The target is the bacterial bifunctional (p)ppGpp synthetase/guanosine-3',5'-bis(diphosphate) 3'-pyrophosphohydrolase.

Target sequence: MPTSPSRILRAVAFAADRHRFQRRKDEEASPYINHPIEVAEVLSIEAGVDDEVTLIAALLHDTVEDTETTIEEIGELFGPMVAAVVAEVTDDPTLPRNERRRIQLERAGGASREAKLVKIADKICNIRDVVSRPPTGWSFERRREYVLWAAAVAKNCAGIIPHLDTVAENELSRAMATIGNP

Starting minibinder sequence: QDEDREEKREYLALILEIYAKDYSEALEAAKKNGSSETMRRALRFLEFILFIYYDYFLDEEEEEEEQ

Here is the predicted structure of the unmutated complex.
């Protein structure tokens, strides 16, 4: 259970810099760095995860996918275990959305413990966001479809921390009850 | 385009499989337990399965109208 507050802070600073011009898709266009921070918060606060590799990977999980950052760069700065986890959660951006969704479902159950935890926390945050801060222009049907897909990915990762799995199922139920039914 | 529809059907089929398993497990729990909450949980998964069905058919109708 060794942690390094300075390594966590370095990961936040790195991700904040790499995402500095990226905004979320909601109407407020809030800074993108808020998302990986929320993912790390779900893991640390709601799930009790204090593993440094998992928390740093959560903070960095979109840097390769969304920025010029490479897996090799993460390995040099944060070590090979963090790089391996980030690689597991990085989609191929050249693939169409529906294919990426299928691949995430297929790969989720075979992911490492750390990658599964990051995936579950990421989907929890995204489901919460679709309800509270929906992407601009998304119909209710598109939001519901996203929620069902995201929760299915999290379900394929389940079995590590029962409380986290319960949070994910509760978010699914709440989102499906709320979208289009204010 | 045909590839996008096929990928959509494929991932919807995977999602359907997951929720069908959830429904089956929740129904077994409801049979053992008998509580209204275990039955409500099972029925929520059935509702999700039905939504996937309607989403699939809506996509097919939209593609036909675009021609």
């Amino acid at each position: 259970m060794p942690t390094s507050p300075s390594r966590i802070l370095r990961a936040v600073a790195f991700a904040a810099d790499r995402h500095r011009f990226q905004r979320r898709k909601d109407e407020e266009a809030s800074p993108y760095i808020n998302h990986p921070i929320e993912v790390a918060e779900v893991l640390s606060i709601e799930a009790g995860v204090d593993d440094e590799v998992t928390l740093i990977a959560a903070l960095l999980h979109d840097t390769v996918e969304d920025t010029e950052t490479t897996i090799e760069e993460i390995g040099e700065l944060f070590g090979p275990m963090v790089a391996a986890v980030v690689a597991e959660v990085t989609d191929d951006p050249t693939l169409p959305r529906n294919e990426r969704r299928r691949i995430q479902l297929e790969r989720a159950g075979g992911a490492s413990r750390e990658a599964k935890l990051v995936k579950i926390a990421d989907k929890i945050c995204n489901i919460r966001d679709v309800v509270s801060r929906p992407p601009t222009g998304w119909s209710f049907e598109r939001r519901r479809e996203y929620v069902l897909w995201a929760a299915a990915v999290a379900k394929n990762c389940a079995g590590i921390i029962p409380h986290l799995d319960t949070v994910a199922e509760n978010e699914l139920s709440r989102a499906m009850a709320t979208i289009g039914n204010p | 385009q045909d590839e996008d529809r096929e990928e959509k059907r494929e991932y919807l089929a995977l999602i359907l499989e997951i929720y069908a398993k959830d429904y089956s497990e929740a129904l077994e729990a409801a049979k053992k337990n008998g509580s209204s909450e275990t039955m409500r949980r099972a029925l929520r998964f059935l509702e999700f399965i039905l939504f996937i069905y309607y989403d699939y058919f809506l996509d097919e109708e939209e593609e036909e109208e675009e021609q």

All structures and outcomes here are computed rather than measured, with each effect judged by comparing the scores of predicted interfaces.

## Candidate 1

The binder takes Y11->M and Y19->F in helix 1 and D55->F in helix 2. The modelled interface deteriorates sharply from the starting design, which remains the parent.

Y11 lies against target N98, R101, R102, L105 and W149 and hydrogen-bonds to R101 and E145, whereas methionine reaches only R101 and W149. F19 lacks the hydroxyl that bonds to the backbone of target L148. F55 replaces an acid near target E145 with a ring against E141. Lost hydrogen bonds may contribute, but no single substitution can be blamed.

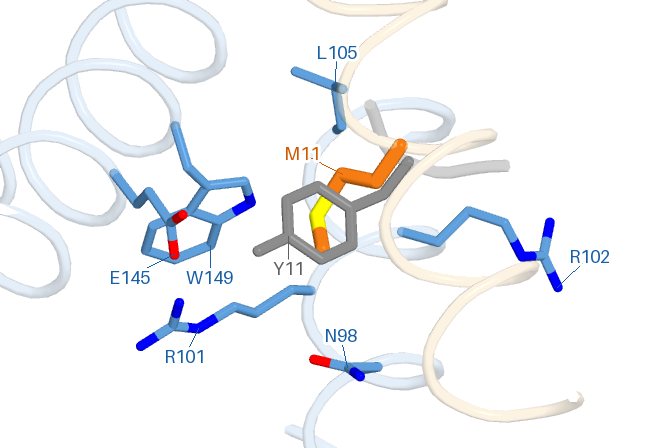
Y11->M beside target N98, R101, R102, L105, E145 and W149, with the old side chain gray, the new one orange and target residues blue. Here and below, any dashes link polar atoms that lie close in one sampled model; the text counts only contacts that most of the models share.

## Candidate 2

With I15->K and I18->L in helix 1, the design is far inferior by the score, and the parent stays.

The model cannot place this binder reliably. In the parent, I15 sits among target L105, W149 and A152, while I18 meets A152, K155 and N156. Burying a charge in the nonpolar site around I15 is a plausible cost, though I18->L is not tested separately.

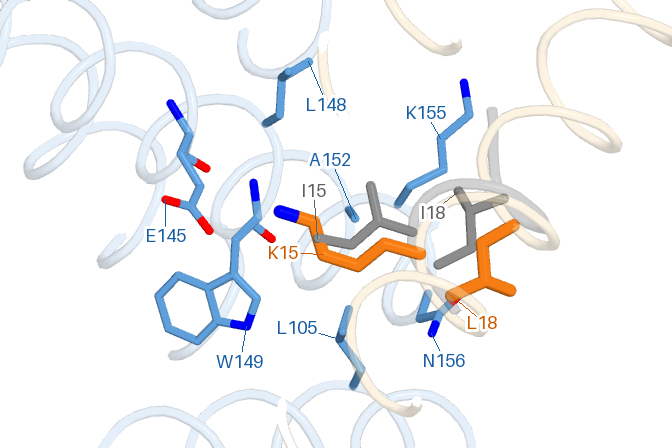
I15->K and I18->L, laid onto the parent's pose, near target L105, W149, A152, K155 and N156.

## Candidate 3

I18->V in helix 1 accompanies F48->Y in helix 2. The modelled interface improves, and this becomes the parent.

The smaller valine keeps target A152 and K155 but gives up N156. Y48 covers the same nonpolar target residues as phenylalanine: L148, L172 and M176. Binder Y19 gains a hydrogen bond to the backbone of target A152, which may reflect a closer fit. Neither substitution can claim the gain alone.

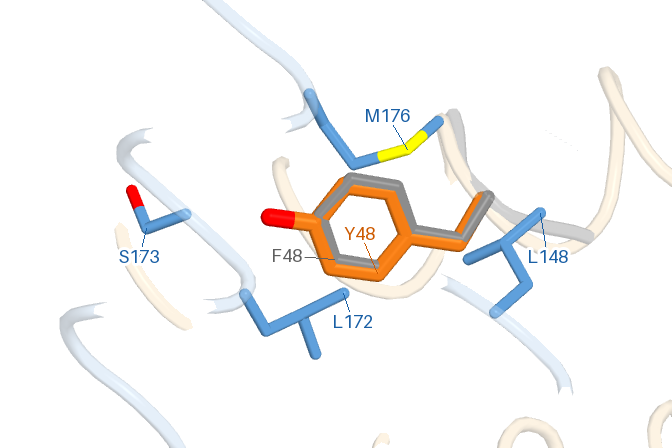
F48->Y beside target L148, L172, S173 and M176.

## Candidate 4

Y11->A in helix 1 joins F51->W and D55->Y in helix 2. The result is superior by the score, and all three are carried forward.

A11 touches only target R102, giving up tyrosine's broad contacts and hydrogen bonds. W51 keeps target R144 and trades L148 for M176. Y55 lies along target E141, R144 and E145 and hydrogen-bonds to the E141 backbone. Elsewhere, binder D4 gains a hydrogen bond to target N98, while Y19 loses its bond to A152. Larger rings and relief of the repulsion between D55 and target E145 may outweigh the losses.

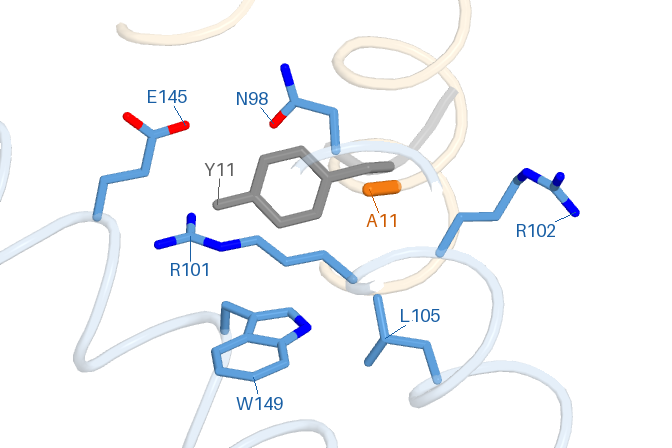
Y11->A near target N98, R101, R102, L105, E145 and W149.

## Candidate 5

Helix 1 receives K8->R and E10->D, and a loop receives L58->I. The score is essentially unchanged, so the parent is kept.

R8 preserves lysine's contact with target N98 and its salt bridge to E145. The shorter D10 loses the salt bridge to target R102, and I58 loses a marginal contact with target E141. These two contacts appear dispensable in this combination.

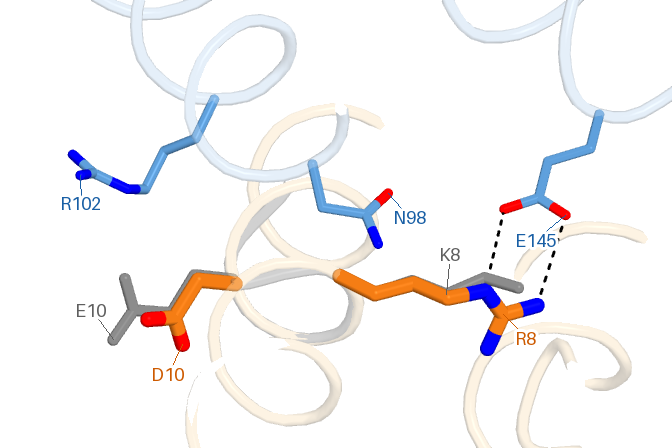
K8->R and E10->D with target N98, R102 and E145.

## Candidate 6

Y55->F, alone in helix 2, improves the modelled interface and gives the new parent.

The ring still rests on target E141, R144 and E145, without the hydrogen bond to the E141 backbone. Binder W51 now reaches target L148, and binder E65 meets target R142. The ring therefore seems more useful than the hydroxyl, perhaps because it covers the carbon stems of these charged side chains. F55 also appears in candidate 1, so that loss probably arises from its companions or its different background.

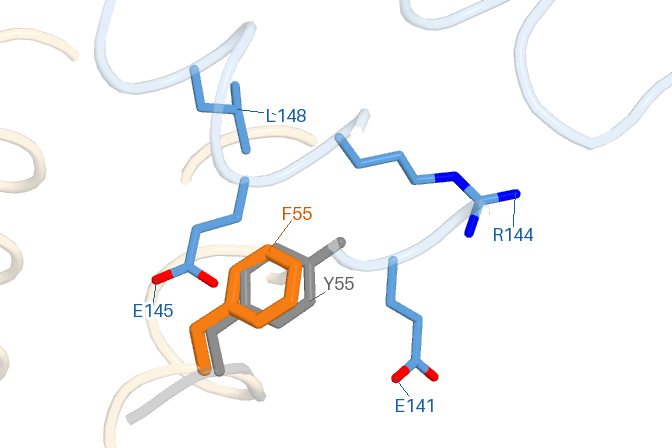
Y55->F beside target E141, R144, E145 and L148.

## Candidate 7

R40->A in helix 2 leaves the modelled interface level with the parent, and is not adopted.

Neither side chain makes a lasting contact with the target. The contact between binder E65 and target R142 disappears without evident cost, suggesting that it contributes little.

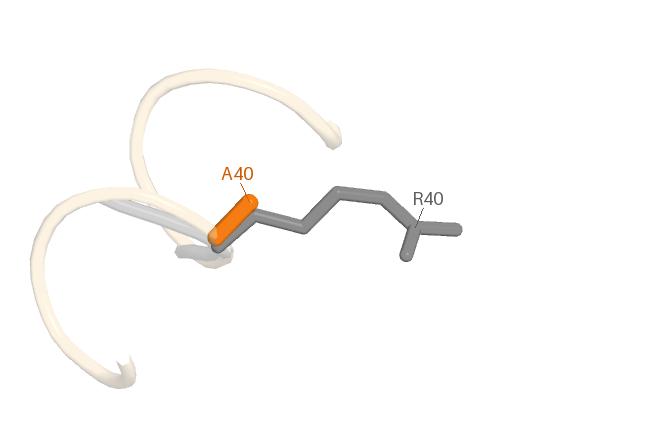
R40->A, with no target residue close enough to draw.

## Candidate 8

After W51->E in helix 2, the modelled interface deteriorates, so tryptophan stays.

Glutamate forms a salt bridge with target R144 and still touches L148, but loses M176. Three other binder contacts also go: K8 with target E145, R44 with S173, and F45 with E169. A new charge pair apparently cannot replace a broad ring that helps seat the helix.

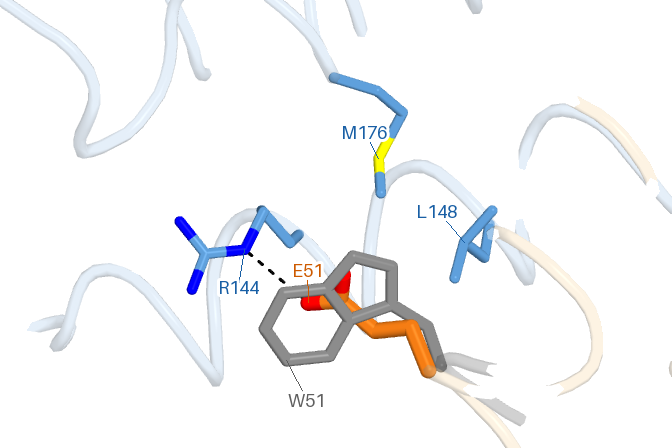
W51->E with target R144, L148 and M176.

## Candidate 9

K8->Q and L14->Y are combined in helix 1. This candidate is much inferior by the score and is set aside.

No dependable binding arrangement emerges. Glutamine cannot supply lysine's salt bridge to target E145, and tyrosine may be too bulky where L14 meets target L105 and E106. Either or both could be responsible.

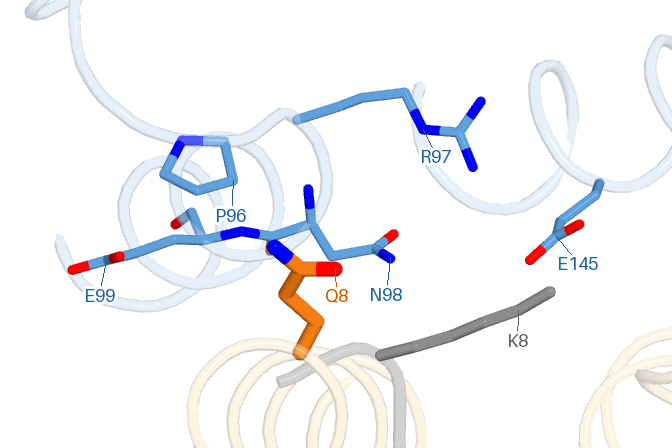
K8->Q, laid onto the parent's pose, near target P96, R97, N98, E99 and E145.

## Candidate 10

Helix 1 takes K8->E alone, and the modelled interface deteriorates severely. The parent stands.

Again the binder's placement is uncertain. The charge reversal would turn a salt bridge with target E145 into a meeting of two acids, a likely liability in this background.

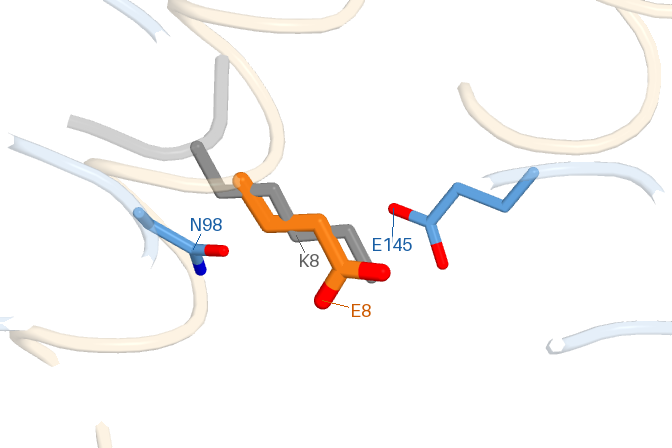
K8->E with target N98 and E145.

## Candidate 11

Together, E7->A and A11->M in helix 1 make no appreciable difference to the score. Neither is retained.

A7 keeps target N98, losing both the salt bridge to R102 and the unfavorable proximity to E99. M11 extends beyond alanine's contact with target R102 to R101 and W149. The gains and losses may cancel, or may all be small.

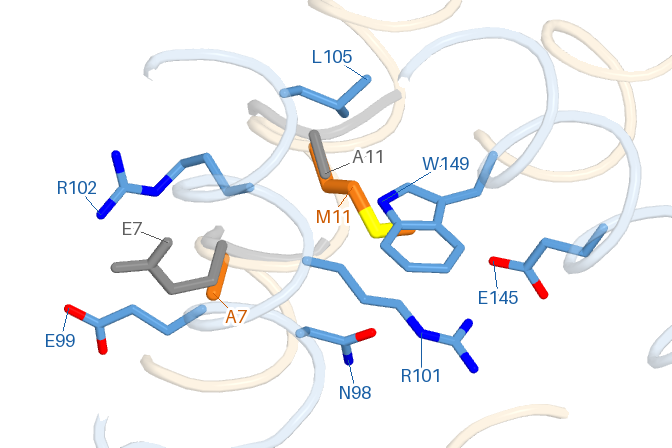
A11->M and E7->A near target N98, E99, R101, R102, L105, E145 and W149.

## Candidate 12

With Q67->W at the binder's C-terminus, the design scores about the same, and the parent is unchanged.

The backbone hydrogen bond from Q67 to target K25, a loop residue, is lost, and tryptophan finds no stable partner. Binder E65 also leaves target R142. This tail seems peripheral to the interface.

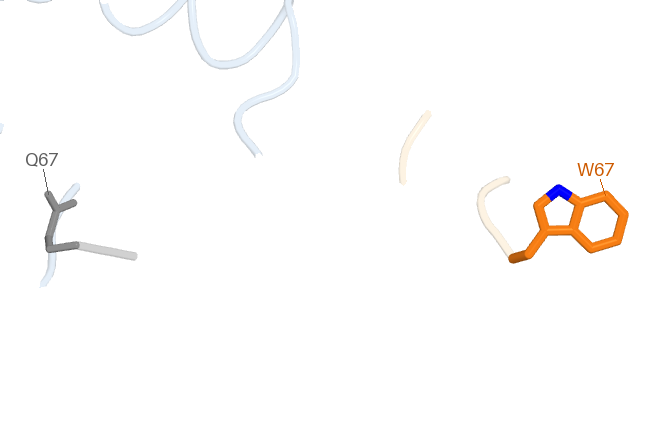
Q67->W, with the old binder laid onto the new pose and no target residue close enough to draw.

## Candidate 13

L14->M in helix 1 comes with R41->K and W51->E in helix 2. By the score the result is greatly inferior, and it is discarded.

M14 retains target L105 and E106. K41 only grazes target E169, where arginine forms a salt bridge. E51 again pairs with target R144 and loses M176, while binder K8 loses its bridge to E145 and Y19 its side-chain packing against A152. The drop exceeds that of W51->E alone, so one or both companions probably add to it.

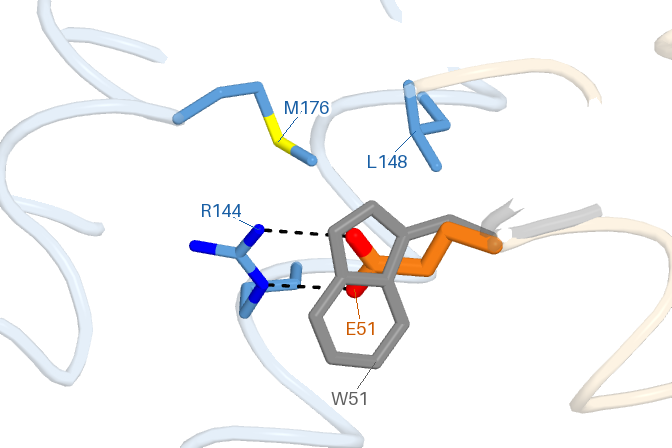
W51->E beside target R144, L148 and M176.

## Candidate 14

K8->E is paired with A11->M in helix 1. The modelled interface holds steady, and the parent is retained.

E8 touches target N98 and sits near the like charge of E145, while M11 reaches target R101, R102 and W149. Only M11 distinguishes this design from candidate 10, so it offsets the charge reversal, perhaps by giving helix 1 another anchor. The K8 salt bridge thus seems to matter most when position 11 is small.

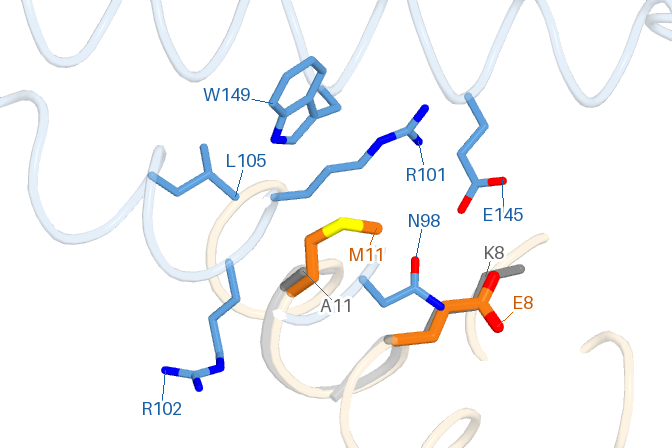
A11->M and K8->E near target N98, R101, R102, L105, E145 and W149.

## Candidate 15

A11->M and A20->G in helix 1, with L58->E in the loop, make the modelled interface deteriorate. None is carried forward.

M11 makes the same contacts as before, and positions 20 and 58 stay clear of the target. However, binder W51 shifts from target M176 toward E141 and E145, I15 loses target A152, and K8 loses its salt bridge. Since M11 is tolerated in candidates 11 and 14, suspicion falls on glycine loosening the helix or on the added acid near target E141.

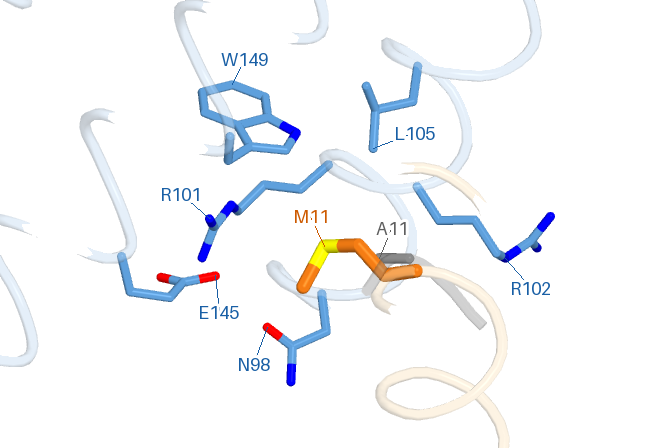
A11->M beside target N98, R101, R102, L105, E145 and W149.

## Candidate 16

Helix 2 takes R41->K and F45->G. The design is inferior by the score, and the parent stays.

Both positions lose target E169: R41's salt bridge and F45's ring contact are gone. The hydrogen bond from binder R44 to target S173 also disappears, and E7 and E10 draw away from target R102. Lysine's shorter reach and glycine's flexibility could each contribute.

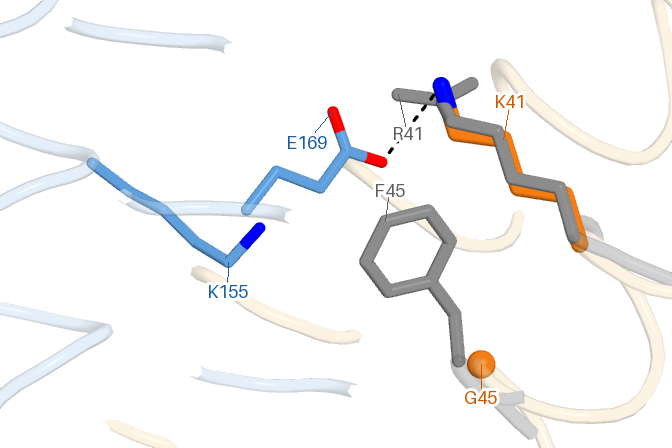
F45->G and R41->K near target K155 and E169.

## The final design and what the target favors

Candidate 6 is the best overall and far superior to the start by the score. Its confidently predicted interface carries Y11->A, I18->V, F48->Y, F51->W and D55->F.

Final sequence: QDEDREEKREALALILEVYAKDYSEALEAAKKNGSSETMRRALRFLEYILWIYYFYFLDEEEEEEEQ

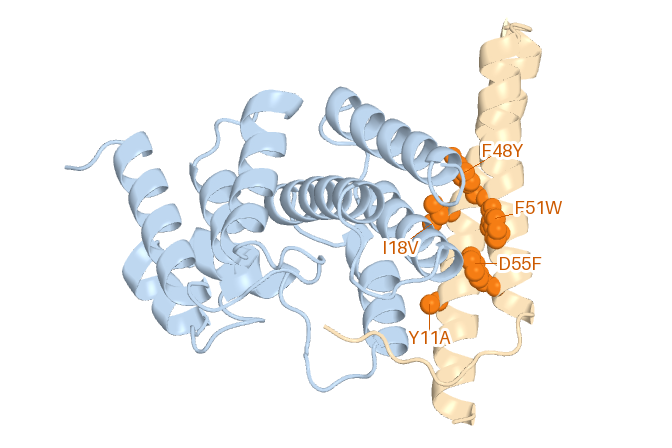
The final complex, with the target pale blue, the binder pale orange and side chains that differ from the start as orange spheres.

The predictions favor a nonpolar core built from both binder helices. On helix 1, L14, I15 and V18 supply aliphatic side chains along target L105, W149, A152 and K155, while Y19 hydrogen-bonds to the backbone of L148 and A152. On helix 2, aromatic rings at 48, 51 and 55 cover target L148, L172, M176 and the stems of E141, R144 and E145. Single substitutions support tryptophan over glutamate at 51 and phenylalanine over tyrosine at 55.

Around this core, the favored design matches charges: binder K8 with target E145, D22 with K155, and R41 with E169. Position 11 accepts alanine or methionine, and positions 40 and 67 appear permissive.

The predictions disfavor an acid at 51, and an acid at 8 when position 11 is alanine. With less certainty, because these substitutions come in groups, they also argue against a charge at 15, a bulky ring at 14, losing the hydroxyl at 19, lysine at 41 and glycine within either helix.